Engineer: The target is a DUF3558 domain-containing protein from Nocardiaceae.

Target sequence: MRKACLTAISVALLVGCSTDITGDAIADSPTDQTFDPCTIPDSTITAAGLDPASKDSMADKGYTTPGWTICGWEGPAGDPWYSFTVYFSETHTLEDVRGNPQNSDFSDVSIAGRTAVVYKVDIVDESDTCDVAFDTASGVATFTVLTLEAGIARSDVCDIAENHVRDVAMAFPAN

Starting minibinder: MKFTQEELEKILEEVLRDTKFFRTYRRAGTLEEAETKDGKVVFRFSNGFEIEISEELAEELLK

Analyst: All structures and binding outcomes here are computed, and confirming them would take experiments.

Engineer: Would giving the binder Lys20Arg, Phe21Leu and Gly29Ile improve our hit?

Analyst: No, it's predicted to be a lateral change. Arg20 adds a salt bridge to the target's Glu74, Leu21 keeps phenylalanine's contact with target Met58, and Ile29 only grazes the surface. The binder shifts, and its Arg27 trades target Asp131 for Asp128, so gains and losses may cancel.

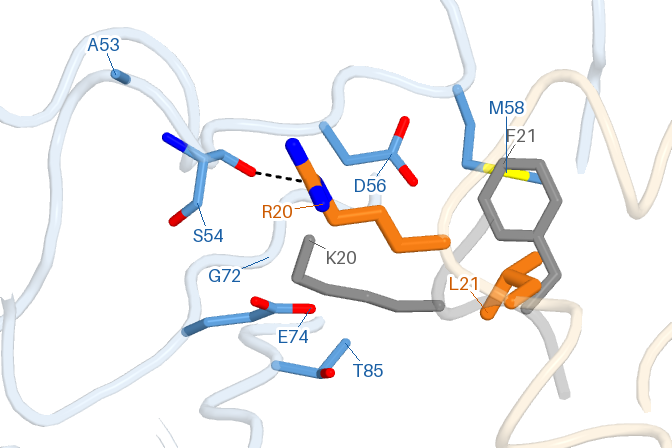
Lys20Arg and Phe21Leu near target Ser54, Met58 and Glu74, with old side chains gray, new ones orange and target residues blue. Only one of the repeated predictions is pictured each time, with dashes for its possible hydrogen bonds; only those that persist from model to model count as bonds in the text.

Engineer: Would Thr19Val, Lys20Ser and Phe21Arg, in the first helix, tighten or loosen the grip?

Analyst: Neither, likely, as modelled. Arg21 pairs with the target's Glu74, and Val19 extends its reach to target Met58 and Lys61. But the short Ser20 gives up lysine's hydrogen bonds to target Ser54 and Asp56.

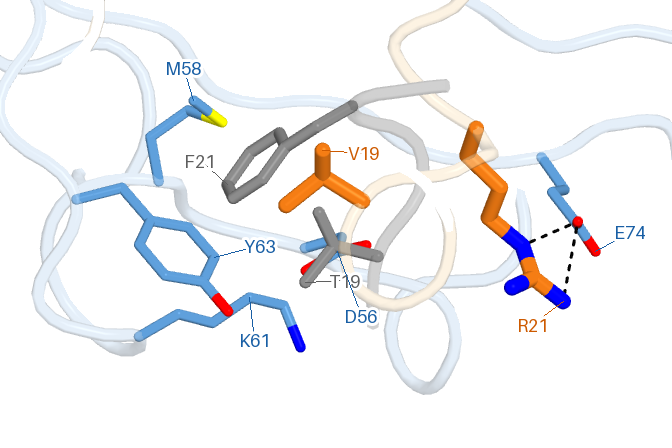
Phe21Arg and Thr19Val near target Met58, Tyr63 and Glu74, with the old binder overlaid on the new pose.

Engineer: Does Asn47Glu strengthen the binder's hold?

Analyst: No, predicted binding stays roughly where it was. This loop residue goes from skimming the target's Asn100 and Gln102 to resting against Pro101, which offers its new charge no partner.

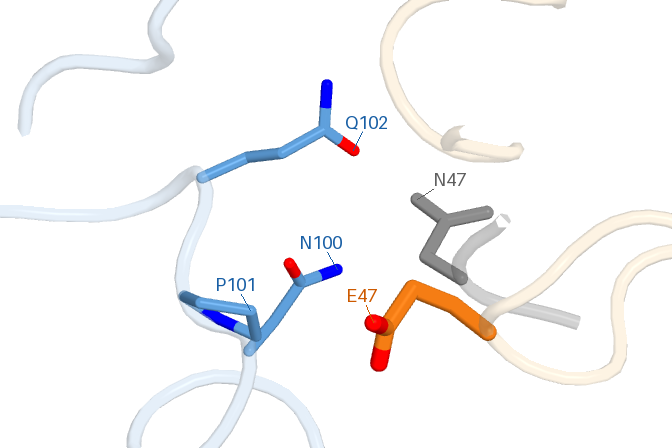
Asn47Glu beside target Asn100, Pro101 and Gln102.

Engineer: Would a variant with Phe21Glu, Glu52Phe and Leu57Glu beat the current lead?

Analyst: No, a predicted setback. Glu21 puts a charge against the target's nonpolar Met58 and Ile70, and Glu57 loses leucine's snug contact with target Gly62 and Tyr63. Phe52 keeps the backbone bond to target Thr64. The glutamates are plausible culprits, though this step can't separate the substitutions.

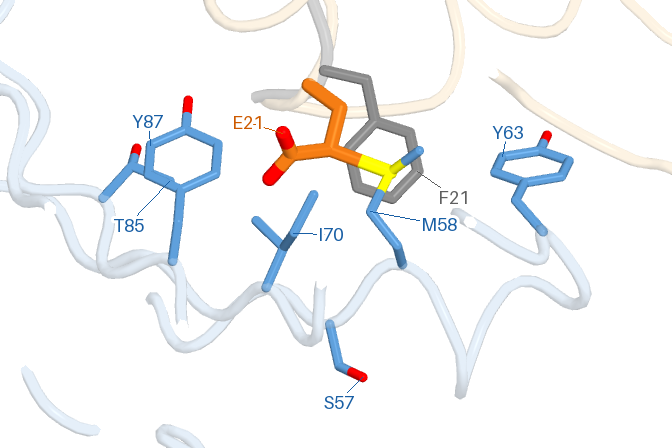
Phe21Glu near target Met58, Ile70 and Tyr87.

Engineer: What does Glu52Ile do to the grip?

Analyst: It's expected to tighten it, and this becomes the current lead. The pose shifts, but both residues bond backbone to backbone with the target's Thr64 and lie against Pro66. Those unchanged contacts don't explain the gain. Perhaps isoleucine, nonpolar and branched near the backbone, better suits this binder strand and the proline ring.

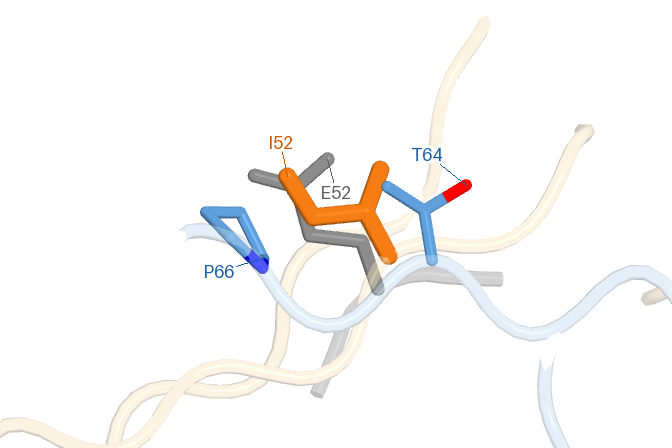
Glu52Ile beside target Thr64 and Pro66.

Engineer: Do Val15Ile, Asp18Trp and Asn47Arg strengthen binding?

Analyst: No, predicted binding gets much weaker. Asp18 hydrogen-bonded to the target's Lys61 and Tyr63, whereas Trp18 finds no lasting contact. Ile15 still meets Tyr63, and Arg47 reaches target Pro101. Losing the aspartate seems the likeliest cause, although the binder also moves and its Phe49 leaves target Ile70.

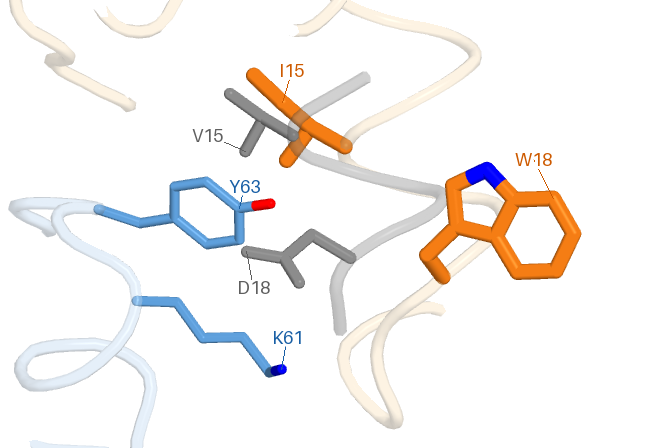
Asp18Trp and Val15Ile near target Lys61 and Tyr63.

Engineer: Would swapping in Leu57Met improve our hit?

Analyst: No, the prediction is a setback. From the binder's third helix, both side chains touch the target's Gly62 and Tyr63, so the contacts leave this unexplained. Leucine may fit better than the more flexible methionine.

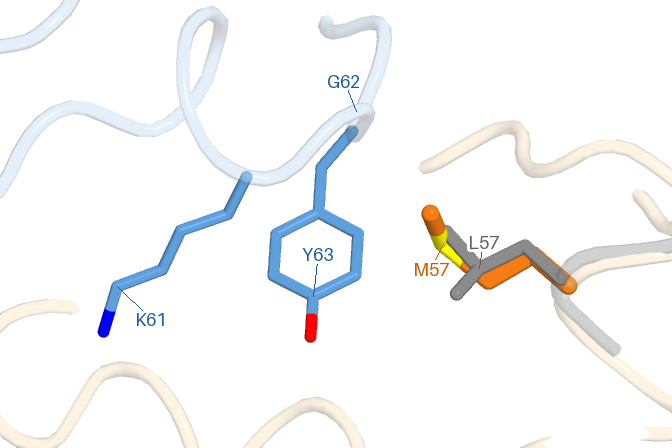
Leu57Met beside target Gly62 and Tyr63.

Engineer: Would Arg23Glu tighten or loosen the grip?

Analyst: Neither, by the prediction. In the current lead, this loop arginine has no stable partner, and glutamate merely brushes the target's Leu146. Reversing a charge so loosely engaged probably matters little.

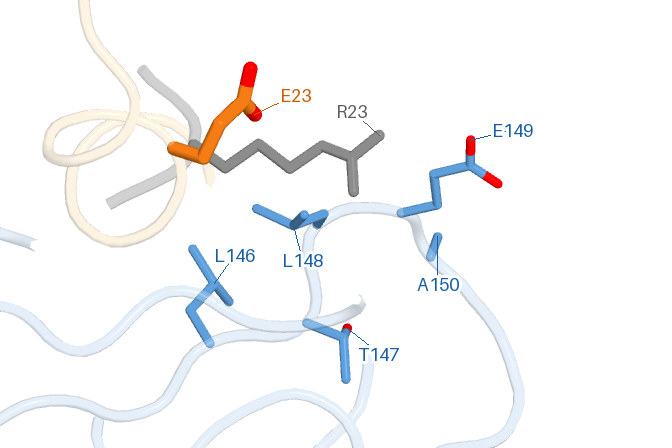
Arg23Glu near target Leu146 and Glu149.

Engineer: Do Phe21Arg, Arg23Gly and Phe49Trp strengthen the hold?

Analyst: Yes, they strengthen predicted binding, and all carry forward. Arg21 exchanges phenylalanine's contacts with the target's Asp56, Gly72 and Thr85 for a salt bridge to Glu74 and hydrogen bonds to Ser54 and Ser83. The larger Trp49 keeps target Thr65, Trp68 and Ile70 and adds Tyr87. Gly23 hardly makes contact, while the shifted binder brings Phe22 against target Asp56, Ser57 and Lys61. Phe21Arg appeared earlier without a net gain, so the credit goes to the combination.

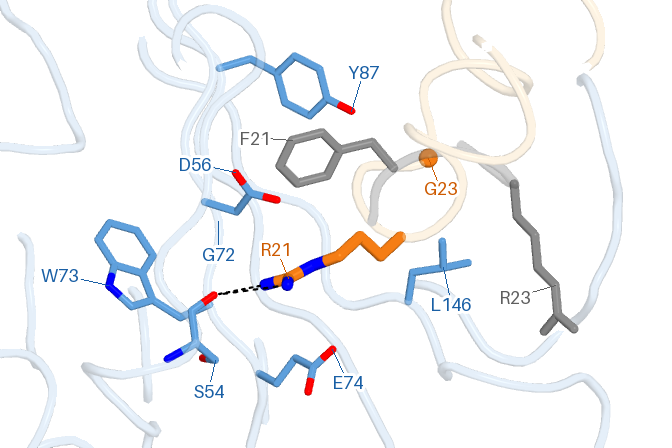
Phe21Arg and Arg23Gly near target Ser54, Glu74, Tyr87 and Leu146.

Engineer: Would Arg26Met with Ile52Val improve on the current lead?

Analyst: No, it's modelled as a lateral change. Met26, in the second helix, drops arginine's contacts with the target's Thr129 and Leu146, while Arg21 gains a salt bridge to target Asp56. Val52 preserves isoleucine's contacts, consistent with a small branched side chain sufficing there.

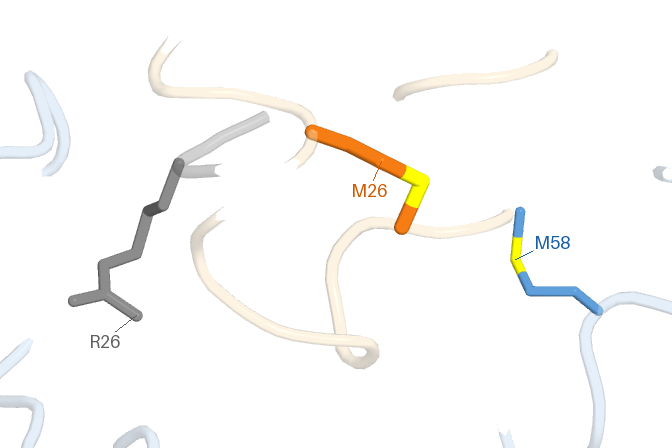
Arg26Met with target Met58, the old binder overlaid on the new pose.

Engineer: Which way do Asp18Asn, Phe22Ile and Arg26Leu move the grip?

Analyst: Neither way, going by the prediction. Asn18 loses the salt bridge to the target's Lys61 but keeps the hydrogen bond to Tyr63. Ile22 covers less surface than phenylalanine, retaining target Met58, Gly72 and Thr85, and Leu26 disengages. The contacts don't show why these losses cost so little.

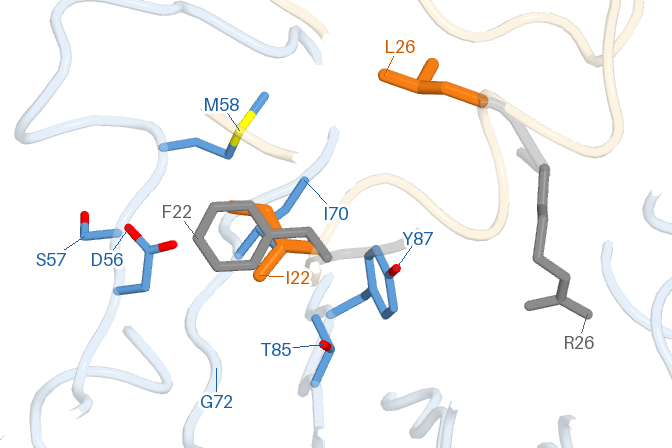
Phe22Ile and Arg26Leu with target Met58, Gly72, Thr85 and Tyr87.

Engineer: Does pairing Asp18Trp with Arg27Val strengthen binding?

Analyst: No, computed binding gets far weaker. Trp18 now spreads over the target's Asp56, Ser57 and Met58, but loses aspartate's polar bonds to Lys61 and Tyr63. Val27 still touches target Tyr87, yet forfeits the salt bridge to Asp131 and hydrogen bonds to Thr142 and Thr144. Extra bulk apparently can't replace those polar links, and either substitution could be responsible.

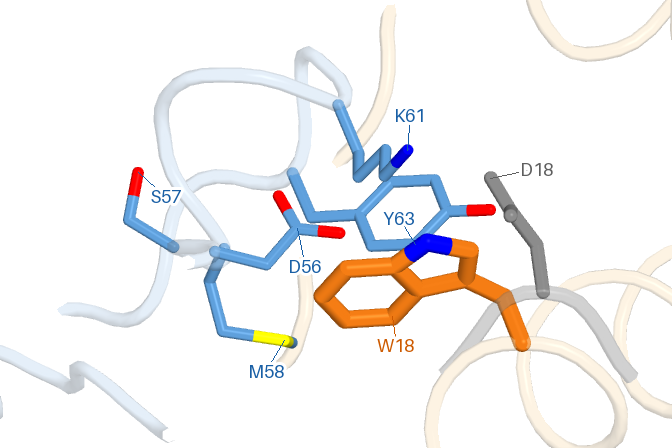
Asp18Trp near target Asp56, Met58, Lys61 and Tyr63.

Engineer: Would the variant with Phe22Glu and Ile53Tyr be an improvement?

Analyst: No, a large predicted setback. Phe22 covered a broad target patch including Met58, Ile70 and Gly72. Glu22 covers less and, despite pairing with target Lys61, sits near the like charge of Asp56, which probably hurts. Tyr53 keeps target Tyr63 and takes up Gly62 as the binder's Leu57 loses it, so it may share the blame.

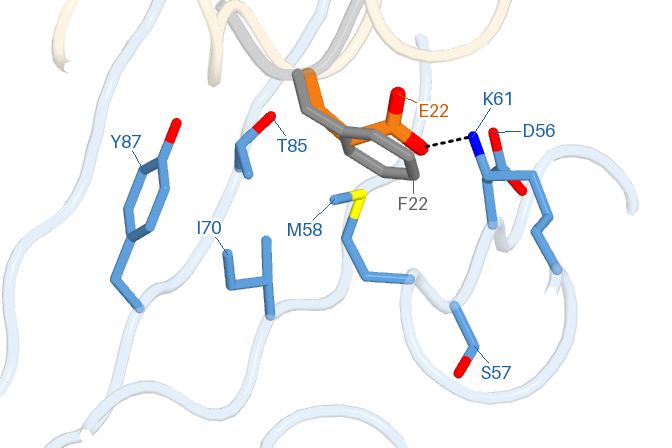
Phe22Glu among target Asp56, Met58, Lys61 and Ile70.

Engineer: Would Glu50Asp, Ile51Leu and Leu61Asp tighten or loosen the grip?

Analyst: They're predicted to loosen it. Asp50 still meets the target's Pro66, and position 51 stays marginal. The binder's Asp61 loses a faint touch on target Tyr63, and Phe22 slips off target Ile70. These small differences explain little, though aspartate and leucine generally favor strands less than the residues they replace at 50 and 51.

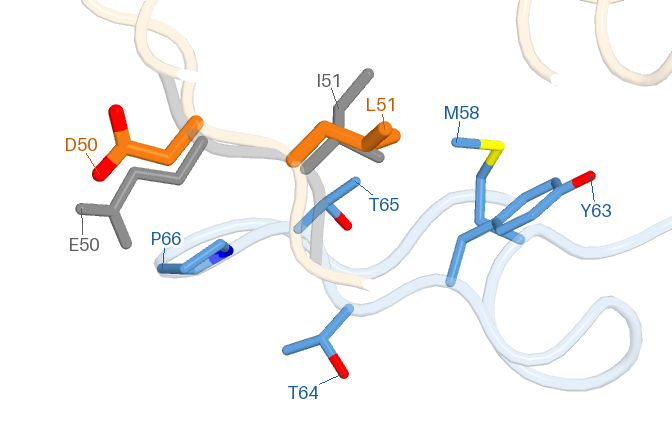
Glu50Asp and Ile51Leu near target Tyr63, Thr64 and Pro66.

Engineer: Do Thr24Ile and Arg27Lys strengthen how the binder holds on?

Analyst: Yes, modelled binding strengthens, making this the current lead. Where threonine only skimmed the target, Ile24 nestles against Met58 and hydrogen-bonds through its backbone to Tyr87. Lys27 gives up the bonds to target Thr142 and Thr144 but retains Tyr87 and the Asp131 salt bridge. Better nonpolar contact with the charge preserved is a plausible reason, though neither substitution appears alone.

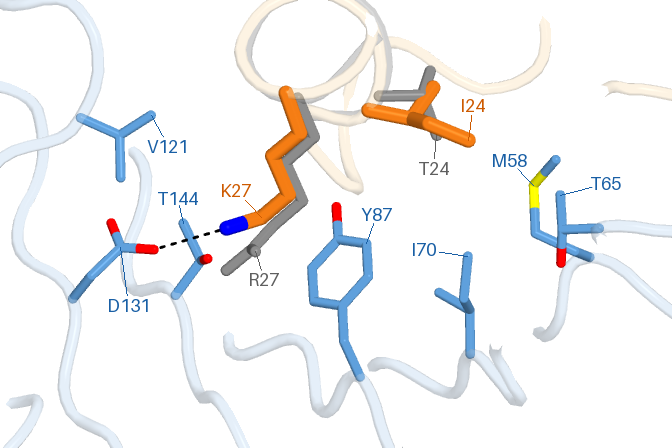
Arg27Lys and Thr24Ile near target Met58, Tyr87 and Asp131.

Engineer: Would adding Arg26Gln, Ile53Leu and Leu61Lys improve our hit?

Analyst: No, a lateral change is expected. Gln26 trades the target's Thr129 and Asp131 for Gln102 and Ile123. Leu53 stays against target Tyr63, to which the binder's new Lys61 hydrogen-bonds. The exchanges seem to balance.

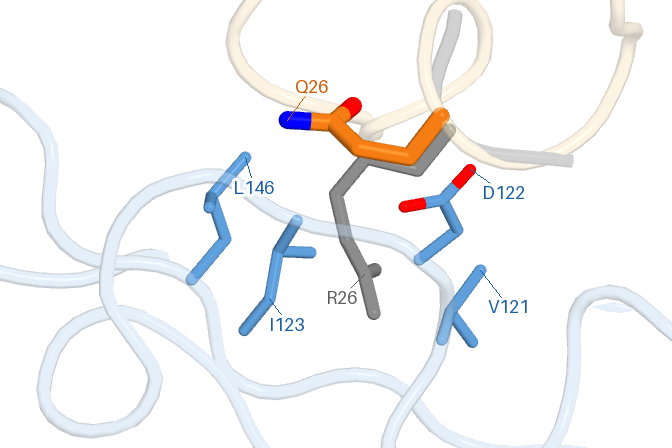
Arg26Gln near target Asp122 and Ile123, with the old binder overlaid on the new pose.

Engineer: Which design comes out best overall?

Analyst: The one carrying Phe21Arg, Arg23Gly, Thr24Ile, Arg27Lys, Phe49Trp and Glu52Ile. It's predicted to bind far better than the start, with a confidently modelled interface.

Its sequence: MKFTQEELEKILEEVLRDTKRFGIYRKAGTLEEAETKDGKVVFRFSNGWEIIISEELAEELLK

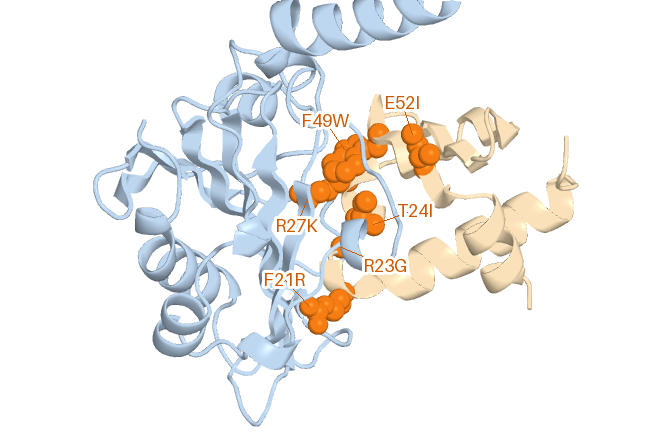
The final complex, with the target pale blue, the binder pale orange and side chains that differ from the start as orange spheres.

Engineer: What does this target want from a binder?

Analyst: The predictions favor nonpolar contacts flanked by matched polar groups, though much of the evidence comes from combined substitutions. Phe22 and Ile24 cover the target's Met58 region, Trp49 lies against target Trp68, Ile70 and Tyr87, and Val15, Ile53 and Leu57 gather around target Tyr63. Position 52 favors isoleucine or valine beside target Pro66, with its backbone bonded to Thr64.

Position 18 suits a small hydrogen-bonding residue facing target Tyr63 and Lys61. Arg21 complements target Glu74, and a positive charge at 27 complements target Asp131. Position 26 tolerates varied side chains.

The predictions argue against methionine at 57 and, less certainly, against tryptophan at 18, valine at 27, tyrosine at 53 and glutamate at 21, 22 or 57.